Designing a nanobody against endonuclease III

A proline, set in a loop between cysteines, is the landmark of this site on bacterial endonuclease III, a DNA repair enzyme.

Target sequence: MRNKKSEAARLEKILALLKGPEEEPKPGLVFGSPWELLVSTILSAQCTDKRVNATTPALFARFPGPEELASAKVAEVEEIIRSIGLFRNKARNIVEAAKAVVRDHKGEVPSAREELEALPGVGRKTASVVLSQGFNVPAFAVDTHVGRVCYRLGFSRSKAPPEVEKSVTALLPEEKWRSAHLILIRHGRAICTARTPKCPVCPVLELCPRVGLGKLL

Starting nanobody: QVQLQESGGGLVQAGGSLRLSCAASGTLSGIIAYGWYRQAPGKEREFVAAIRNTGGLDYADSVKGRFTISRDNAKNTVYLQMNSLKPEDTAVYYCAVYRFDPSYLGIYEYWGQGTQVTVSS

This is the structural model for those sequences.
């Protein structure tokens, strides 16, 4: 195993190359508050940001905040989000999350990880997204894209989110965790794809050990 | 948006040479890479060569040593020099450009219309 200092330097070089022309990476989900981010992130599970962003304007027009959604009939929510994959479970989860936010948090999304993870439909990845993008609290969210990219880049021994989170956060200072997530997830969606990664056009090919991949075509 | 125009294809005898050009225009900020791909009749499109914004180059094994990718940044043009051509190189050749999406929604991928290369035995 290479030493931690050299791996940290390699990771920072990779992130710089993957960042592109934008000075500050931006989330793919559109939201106007931590509440909207929480709901949109729950909806985004196994769904594209594009599909979620096409759906949430109607949802938030009908239910502007947690108080309104907490009182909603689940069937009405299902109808609004029907185009979203797993919409029945997601509708139930966001209604129940709204009830919990109103009941236990005075209508405001909590900014503590343990309280976020206690909400229906909110696991560690969703909590990390809300903390980092909604509250500017350091967290490194790991989804299937980030997991795959970090494994292939050789920063994690597996794609498993707990291992990836542990390995990457050990290599980066806290202030870089939010941007690292945004940079890595874009890369995994666009270039380092699951089936046929576009390694010949990958900006970091020369720094990548391509763990788990076959011959470069 | 990016527009790509390939040129330089044609009919050539085995052992001959051709130089393909791909002129890019439009929004060219944030380029990640240029690529050449080809598609023979009844086959899937396959990778031929790439030049990355880092200067890194890659070639498919089937063309290494015979084909050279290069670029002229002043003209926003990428070239594919094809030497020692074989009948197996017969295909429509496509230029591709990859650039960052400034909104972090993904990567833009642009394709030309293609230029025919025919290598006769």
């Amino acid at each position: 195993m290479r030493n931690k200092k050299s791996e940290a330097a390699r990771l920072e070089k990779i992130l710089a190359l993957l960042k592109g022309p934008e000075e500050e990476p931006k989330p793919g989900l559109v939201f106007g508050s931590p509440w909207e981010l929480l709901v949109s992130t729950i909806l985004s599970a196994q769904c594209t940001d594009k599909r979620v962003n096409a759906t949430t304007p109607a949802l938030f027009a009908r239910f502007p905040g947690p108080e309104e959604l907490a009182s909603a009939k689940v069937a009405e929510v299902e109808e609004i989000i029907r185009s979203i994959g797993l919409f029945r479970n997601k509708a139930r989860n966001i209604v129940e999350a709204a009830k919990a936010v109103v009941r236990d948090h005075k209508g405001e999304v909590p900014s503590a990880r343990e309280e976020l993870e206690a909400l229906p439909g909110v696991g560690r990845k969703t909590a990390s997204v809300v903390l980092s993008q909604g509250f500017n609290v350091p967290a490194f969210a790991v989804d299937t894209h980030v997991g795959r990219v970090c494994y292939r880049l050789g920063f994690s021994r597996s794609k498993a989110p707990p291992e990836v989170e542990k390995s990457v956060t050990a290599l980066l200072p806290e202030e870089k965790w939010r941007s690292a997530h945004l940079i890595l997830i874009r890369h995994g969606r666009a270039i380092c794809t699951a089936r046929t990664p576009k390694c010949p056009v990958c900006p970091v090919l020369e720094l990548c050990p391509r763990v788990g991949l076959g011959k470069l075509l | 948006q990016v527009q790509l125009q390939e040129s330089g294809g044609g009919l050539v005898q085995a052992g001959g040479s051709l130089r393909l050009s791909c002129a890019a225009s439009g929004t060219l900020s944030g380029i990640i890479a240029y690529g050449w791909y080809r598609q023979a009749p009844g086959k899937e499109r396959e990778f031929v060569a790439a030049i990355r914004n880092t200067g890194g180059l890659d070639y498919a094994d089937s063309v290494k040593g015979r084909f050279t990718i290069s670029r002229d940044n002043a003209k926003n043009t990428v070239y594919l020099q094809m030497n020692s051509l074989k009948p197996e190189d017969t295909a429509v050749y496509y230029c591709a450009v990859y650039r960052f999406d400034p909104s972090y929604l993904g990567i833009y991928e642009y394709w030309g219309q293609g230029t025919q290369v025919t290598v006769s035995s």

The structures here, and every verdict on whether an edit strengthens, weakens or maintains binding, are computed rather than measured. Residues are numbered sequentially along each chain, not by an antibody scheme.

That proline is target Pro200, and its loop meets binder Ile32, Ala33, Phe47, Ala50, Arg52 and Tyr98. The binder's CDR3 loop also reaches the target helix carrying Arg186 and the target segment from Leu18 to Gly28. Each design is made from the parent sequence, meaning the best so far, and compared with it.

1. What happens with G56K in CDR2 and F100Y in CDR3? Result: the pair is expected to hurt. Binder Lys56 rests against target Glu206, which the glycine only grazed. Binder Tyr100 still meets target Arg186 but gives up the phenylalanine's contacts from Leu18 to Pro21, and binder Tyr104 leaves target Glu22. Either edit could be responsible, and neither is kept.

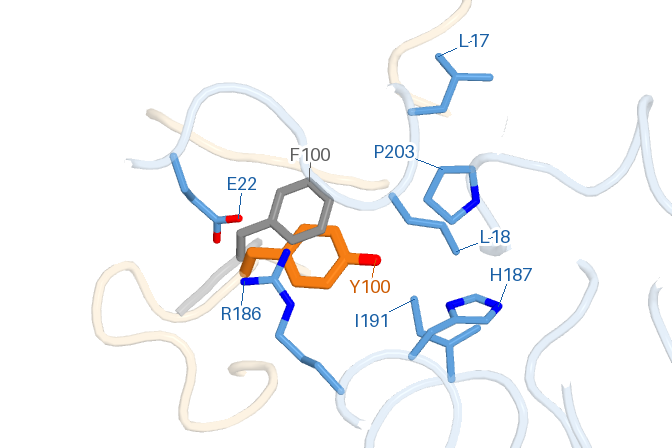
F100Y near target Leu18, Glu22 and Arg186, with the old side chain gray, the new one orange and target residues blue. Throughout, dashed lines are the polar contacts of just the one model drawn; the description keeps to bonds found in a majority of the models.

2. How does L105N, in CDR3, fare? Result: it scores below the parent sequence. The leucine lay against target Gly28, whereas the polar asparagine hydrogen-bonds to the backbone of target Lys26 and Pro27. Meanwhile binder Phe100 trades target Leu18 and Gly20 for Glu22, and binder Ile32 loses target Ile191. The new bonds may not repay the lost packing.

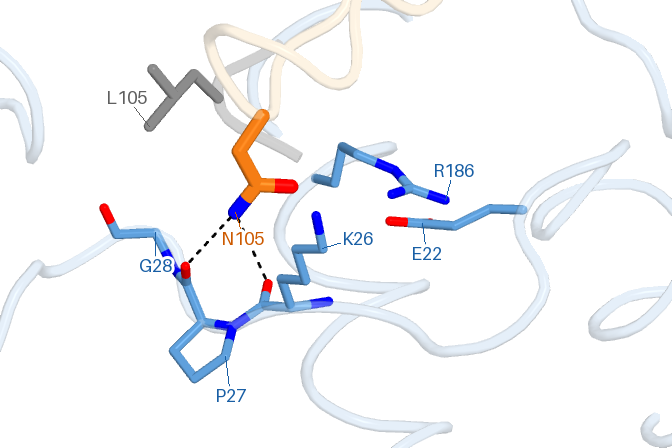
L105N beside target Lys26, Pro27 and Gly28.

3. What does R99K, in CDR3, do? Result: predicted binding is essentially unchanged. Both side chains are positive and neither holds a lasting contact with the target, which probably explains the indifference. The parent sequence keeps Arg99.

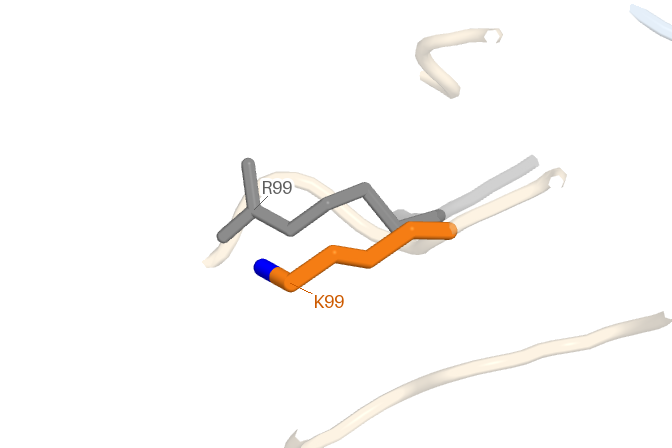
R99K, with no target residue close enough to be drawn.

4. What about G56S, in CDR2? Result: this design is predicted to bind more weakly. The serine adds a hydrogen bond to target Glu206, so the contacts do not explain the decline. Since the Lys56 design also fell short, the binder's loop may depend on glycine's backbone freedom.

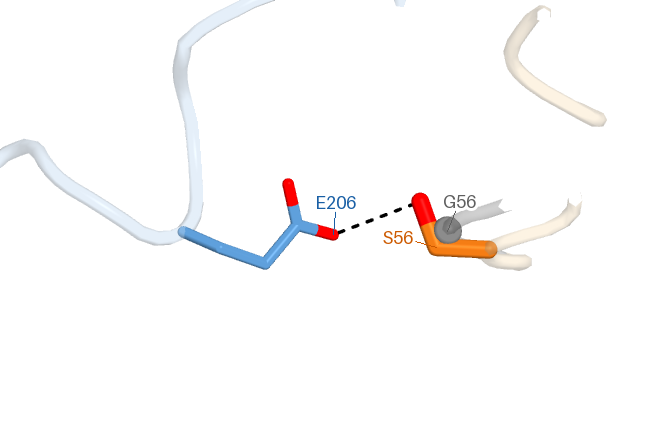
G56S next to target Glu206.

5. What follows from R52I, in CDR2? Result: a far weaker binder is expected. Binder Arg52 forms a salt bridge with target Glu206, hydrogen-bonds to the backbone of Pro200, and lies along Pro200, Val201, Cys202 and Leu205. The variant cannot be placed reliably on the target, but a short hydrocarbon side chain could supply neither polar interaction, a likely reason for the drop.

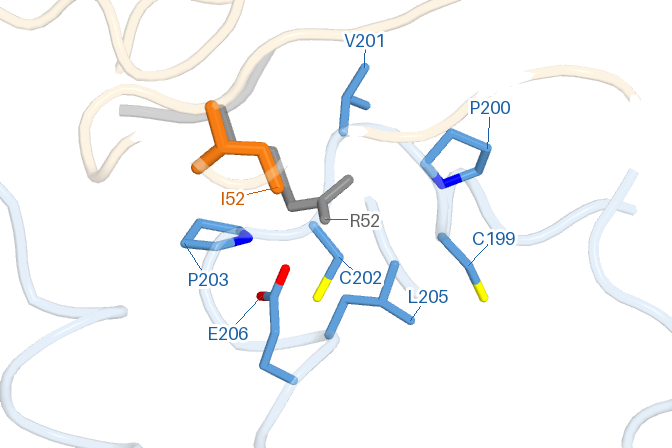
R52I laid onto the parent's pose, among target Pro200, Val201, Leu205 and Glu206.

6. How do D58Y in CDR2 and F100V in CDR3 do together? Result: they score far below the parent sequence. Binder Asp58 only brushed target Leu205 and Leu216, while binder Phe100 covered target Leu18 to Pro21 and Arg186. With no trustworthy model of the new complex, the effect of a bulkier residue at 58 cannot be separated from that of a smaller one at 100.

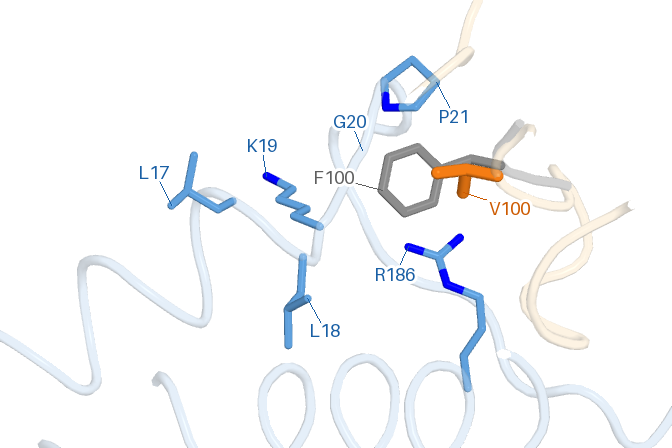
F100V laid onto the parent's pose, near target Leu18, Pro21 and Arg186.

7. What is the effect of G106W, in CDR3? Result: it is expected to hurt badly. The glycine sits just within reach of target Arg186 and Ala190, so there may be no room for tryptophan's large rings. The variant's binding position is too uncertain to confirm this.

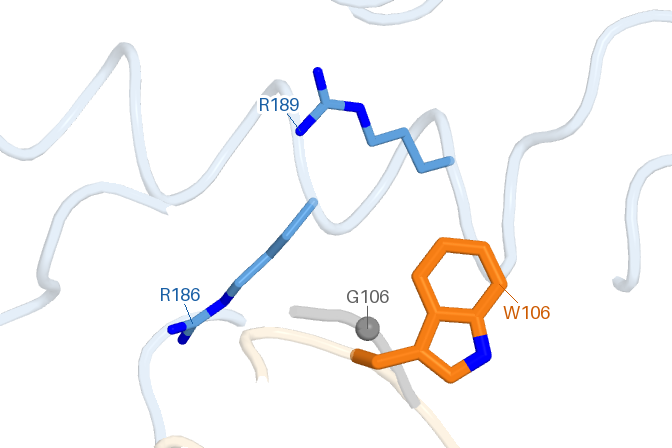
G106W beside target Arg186 and Arg189.

8. Where do Y98S and S103N, both in CDR3, lead? Result: the design is predicted to bind far more weakly. Binder Tyr98 leaned on target Val201, and binder Ser103 skimmed target Lys26 and Pro27. Losing the aromatic ring is a plausible cause, but the new contacts cannot be modelled reliably and neither edit is tested alone.

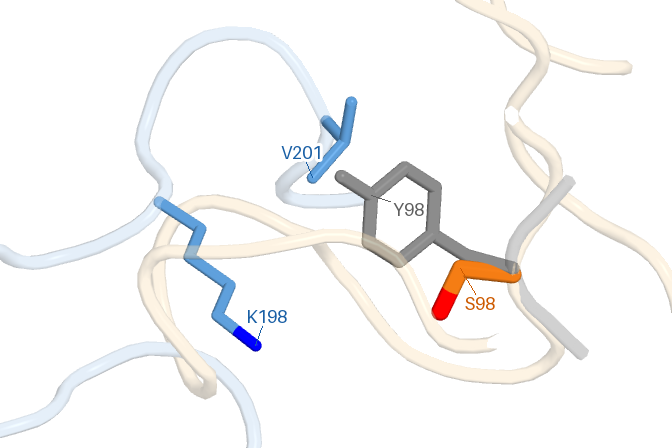
Y98S laid onto the parent's pose, by target Lys198 and Val201.

9. What happens with D58S in CDR2 and L105N in CDR3? Result: the pair is expected to help, and both edits enter the parent sequence. Binder Ser58 settles against target Pro200, whereas the aspartate hardly reached the target. Binder Asn105 again bonds to the backbone of target Lys26 and Pro27, and among other shifts binder Ile107 gains target Arg186. Because L105N alone hurt in design 2, the gain points to D58S, at least in this pairing. A small, uncharged side chain may suit the nonpolar proline ring.

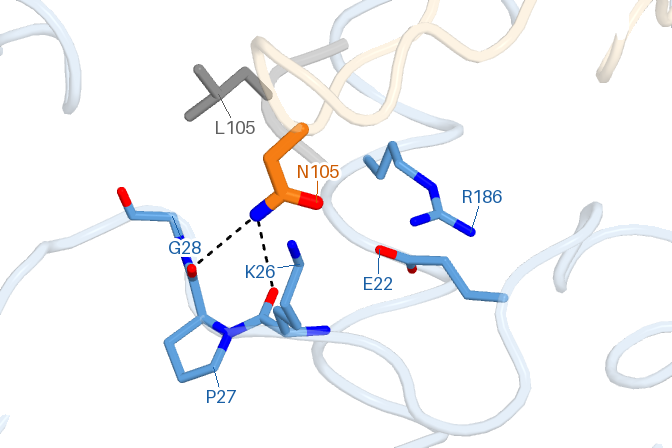
L105N with target Lys26, Pro27, Gly28 and Arg186.

10. How does R52L, in CDR2, fare? Result: it scores far below the parent sequence. Leucine touches target Val201, Cys202 and Pro203 but lacks the arginine's salt bridge to Glu206 and hydrogen bond to Pro200. Binder Ser58 picks up a bond to that proline's backbone, while binder Asn105 loses its backbone bonds. As with isoleucine, hydrophobic bulk seems a poor substitute for arginine's charged tip.

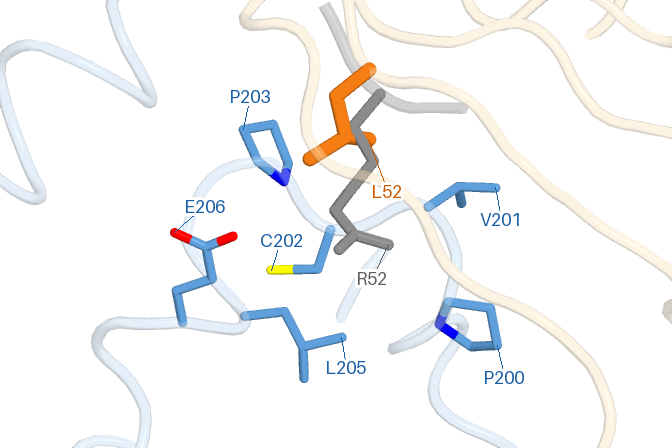
R52L among target Pro200, Val201, Cys202, Pro203 and Glu206.

11. What does G106S, in CDR3, do? Result: the design is predicted to bind more tightly and becomes the parent sequence. Like the glycine, the serine scarcely meets target Arg186, so its effect is probably indirect. Binder Asn105 moves its hydrogen bonds from target Lys26 and Pro27 to Arg186 and the backbone of Leu182, and binder Pro102 replaces Phe100 against target Glu22. Serine may reshape the loop while being small enough to fit, unlike tryptophan.

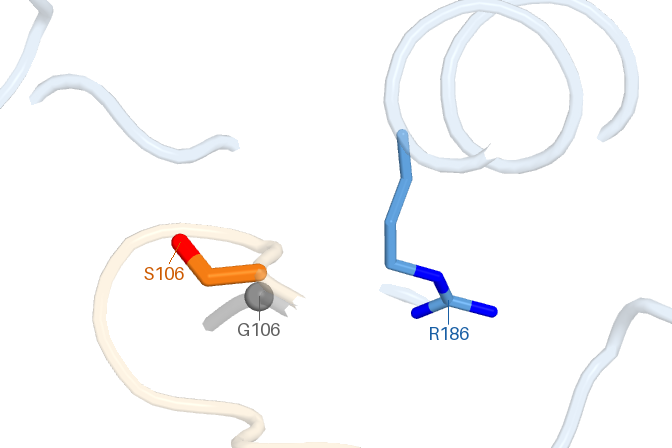
G106S next to target Arg186.

12. What about F100I, in CDR3? Result: a stronger binder is expected, and the edit is carried forward. Isoleucine stays against target Arg186 but lets go of Gly20 and Pro21. Elsewhere, binder Ile32 regains target Ile191 and binder Asn105 nestles against target Leu182. Close seating on the helix may matter more than reaching the target's N-terminal segment.

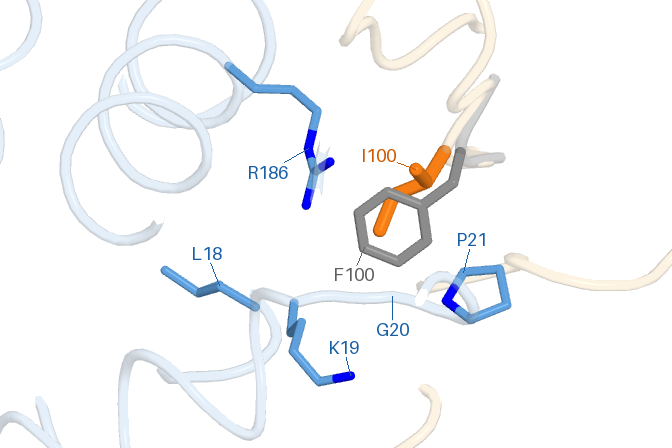
F100I near target Gly20, Pro21 and Arg186.

13. What follows from E109V, in CDR3? Result: it scores about level with the parent sequence and is not adopted. The salt bridge to target Lys198 disappears, and valine finds no steady partner. Binder Tyr98 gains contact with target Ile191 and Lys198, which may compensate, or the bridge may simply be worth little.

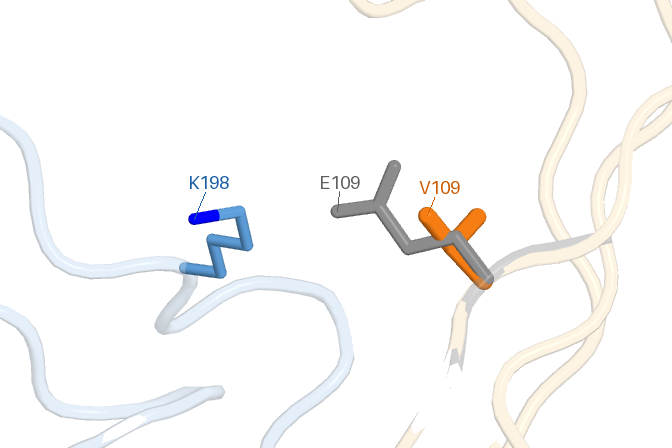
E109V beside target Lys198.

14. How do Y104L and N105M, neighbours in CDR3, do together? Result: they are expected to hurt. Binder Tyr104 had only faint contact with target Gly28 and Asn53, and the leucine has none that lasts. Binder Met105 spreads over target Pro25, Lys26, Leu182 and Arg186 without the asparagine's hydrogen bonds, and binder Thr54 loses target Pro203. The missing bonds are a likely cause, though the edits are not separated.

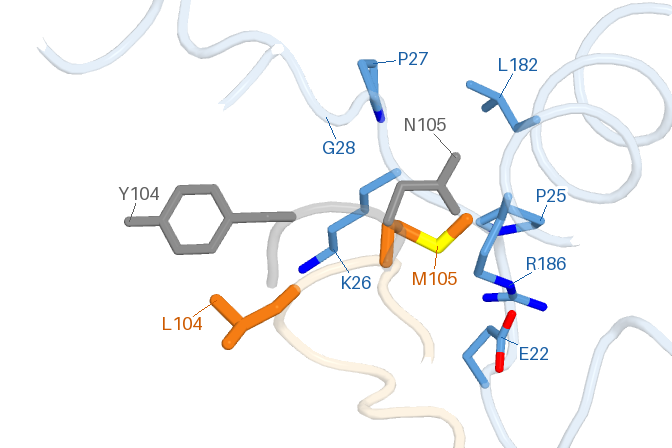
N105M and Y104L near target Pro25, Lys26, Leu182 and Arg186.

15. What is the effect of N105D, in CDR3? Result: the design is predicted to bind far more weakly. A negative charge might look attractive beside target Arg186, yet the aspartate only grazes it, Pro25 and Lys26. The asparagine's hydrogen bonds vanish, and binder Thr54 again leaves target Pro203. Aspartate cannot donate a hydrogen bond to the backbone of target Leu182, and its charge is costly to bury, which may explain the loss.

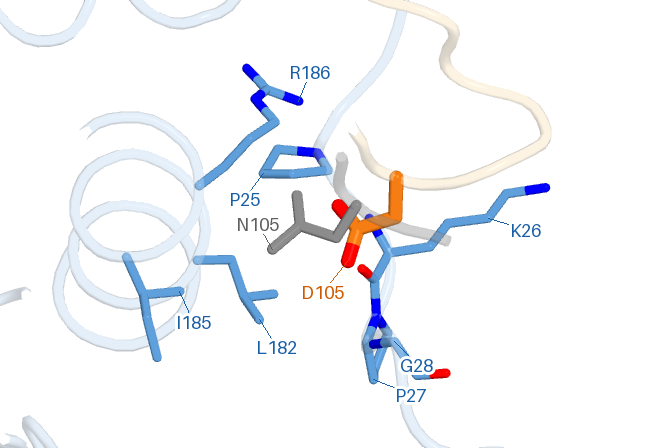
N105D among target Pro25, Lys26, Leu182 and Arg186.

The best overall is design 12, which carries D58S, F100I, L105N and G106S. It is expected to be a far stronger binder than the starting nanobody, and its interface is modelled with confidence.

Final sequence: QVQLQESGGGLVQAGGSLRLSCAASGTLSGIIAYGWYRQAPGKEREFVAAIRNTGGLSYADSVKGRFTISRDNAKNTVYLQMNSLKPEDTAVYYCAVYRIDPSYNSIYEYWGQGTQVTVSS

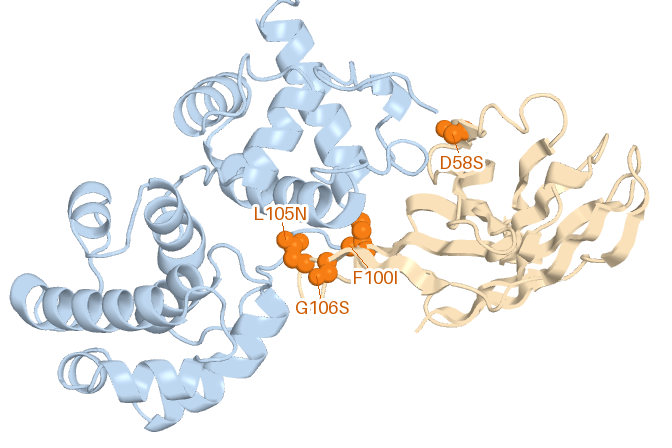
The whole final complex, with the target pale blue, the binder pale orange and side chains that differ from the start as orange spheres.

The predictions favor a binder that holds both the proline's loop and the nearby helix. At the loop, they want binder Arg52 linking the backbone of target Pro200 to Glu206. Binder Phe47, Ala50 and a small, neutral Ser58 surround that proline, binder Ala33 and Tyr98 cover target Val201, and binder Ile32 and Thr54 meet target Pro203.

At the helix, they favor aliphatic side chains at binder positions 100 and 107, isoleucine in both cases, against target Arg186. They also favor a neutral amide at binder 105, which bonds to the helix once a small serine sits at 106. Binder positions 99 and 109 appear more forgiving.

The binder edits to avoid are aliphatic replacements for Arg52, bulk at 106, a negative charge at 105, and probably the loss of Gly56 or Tyr98's ring. An extra hydrogen bond or salt bridge does not by itself guarantee better predicted binding.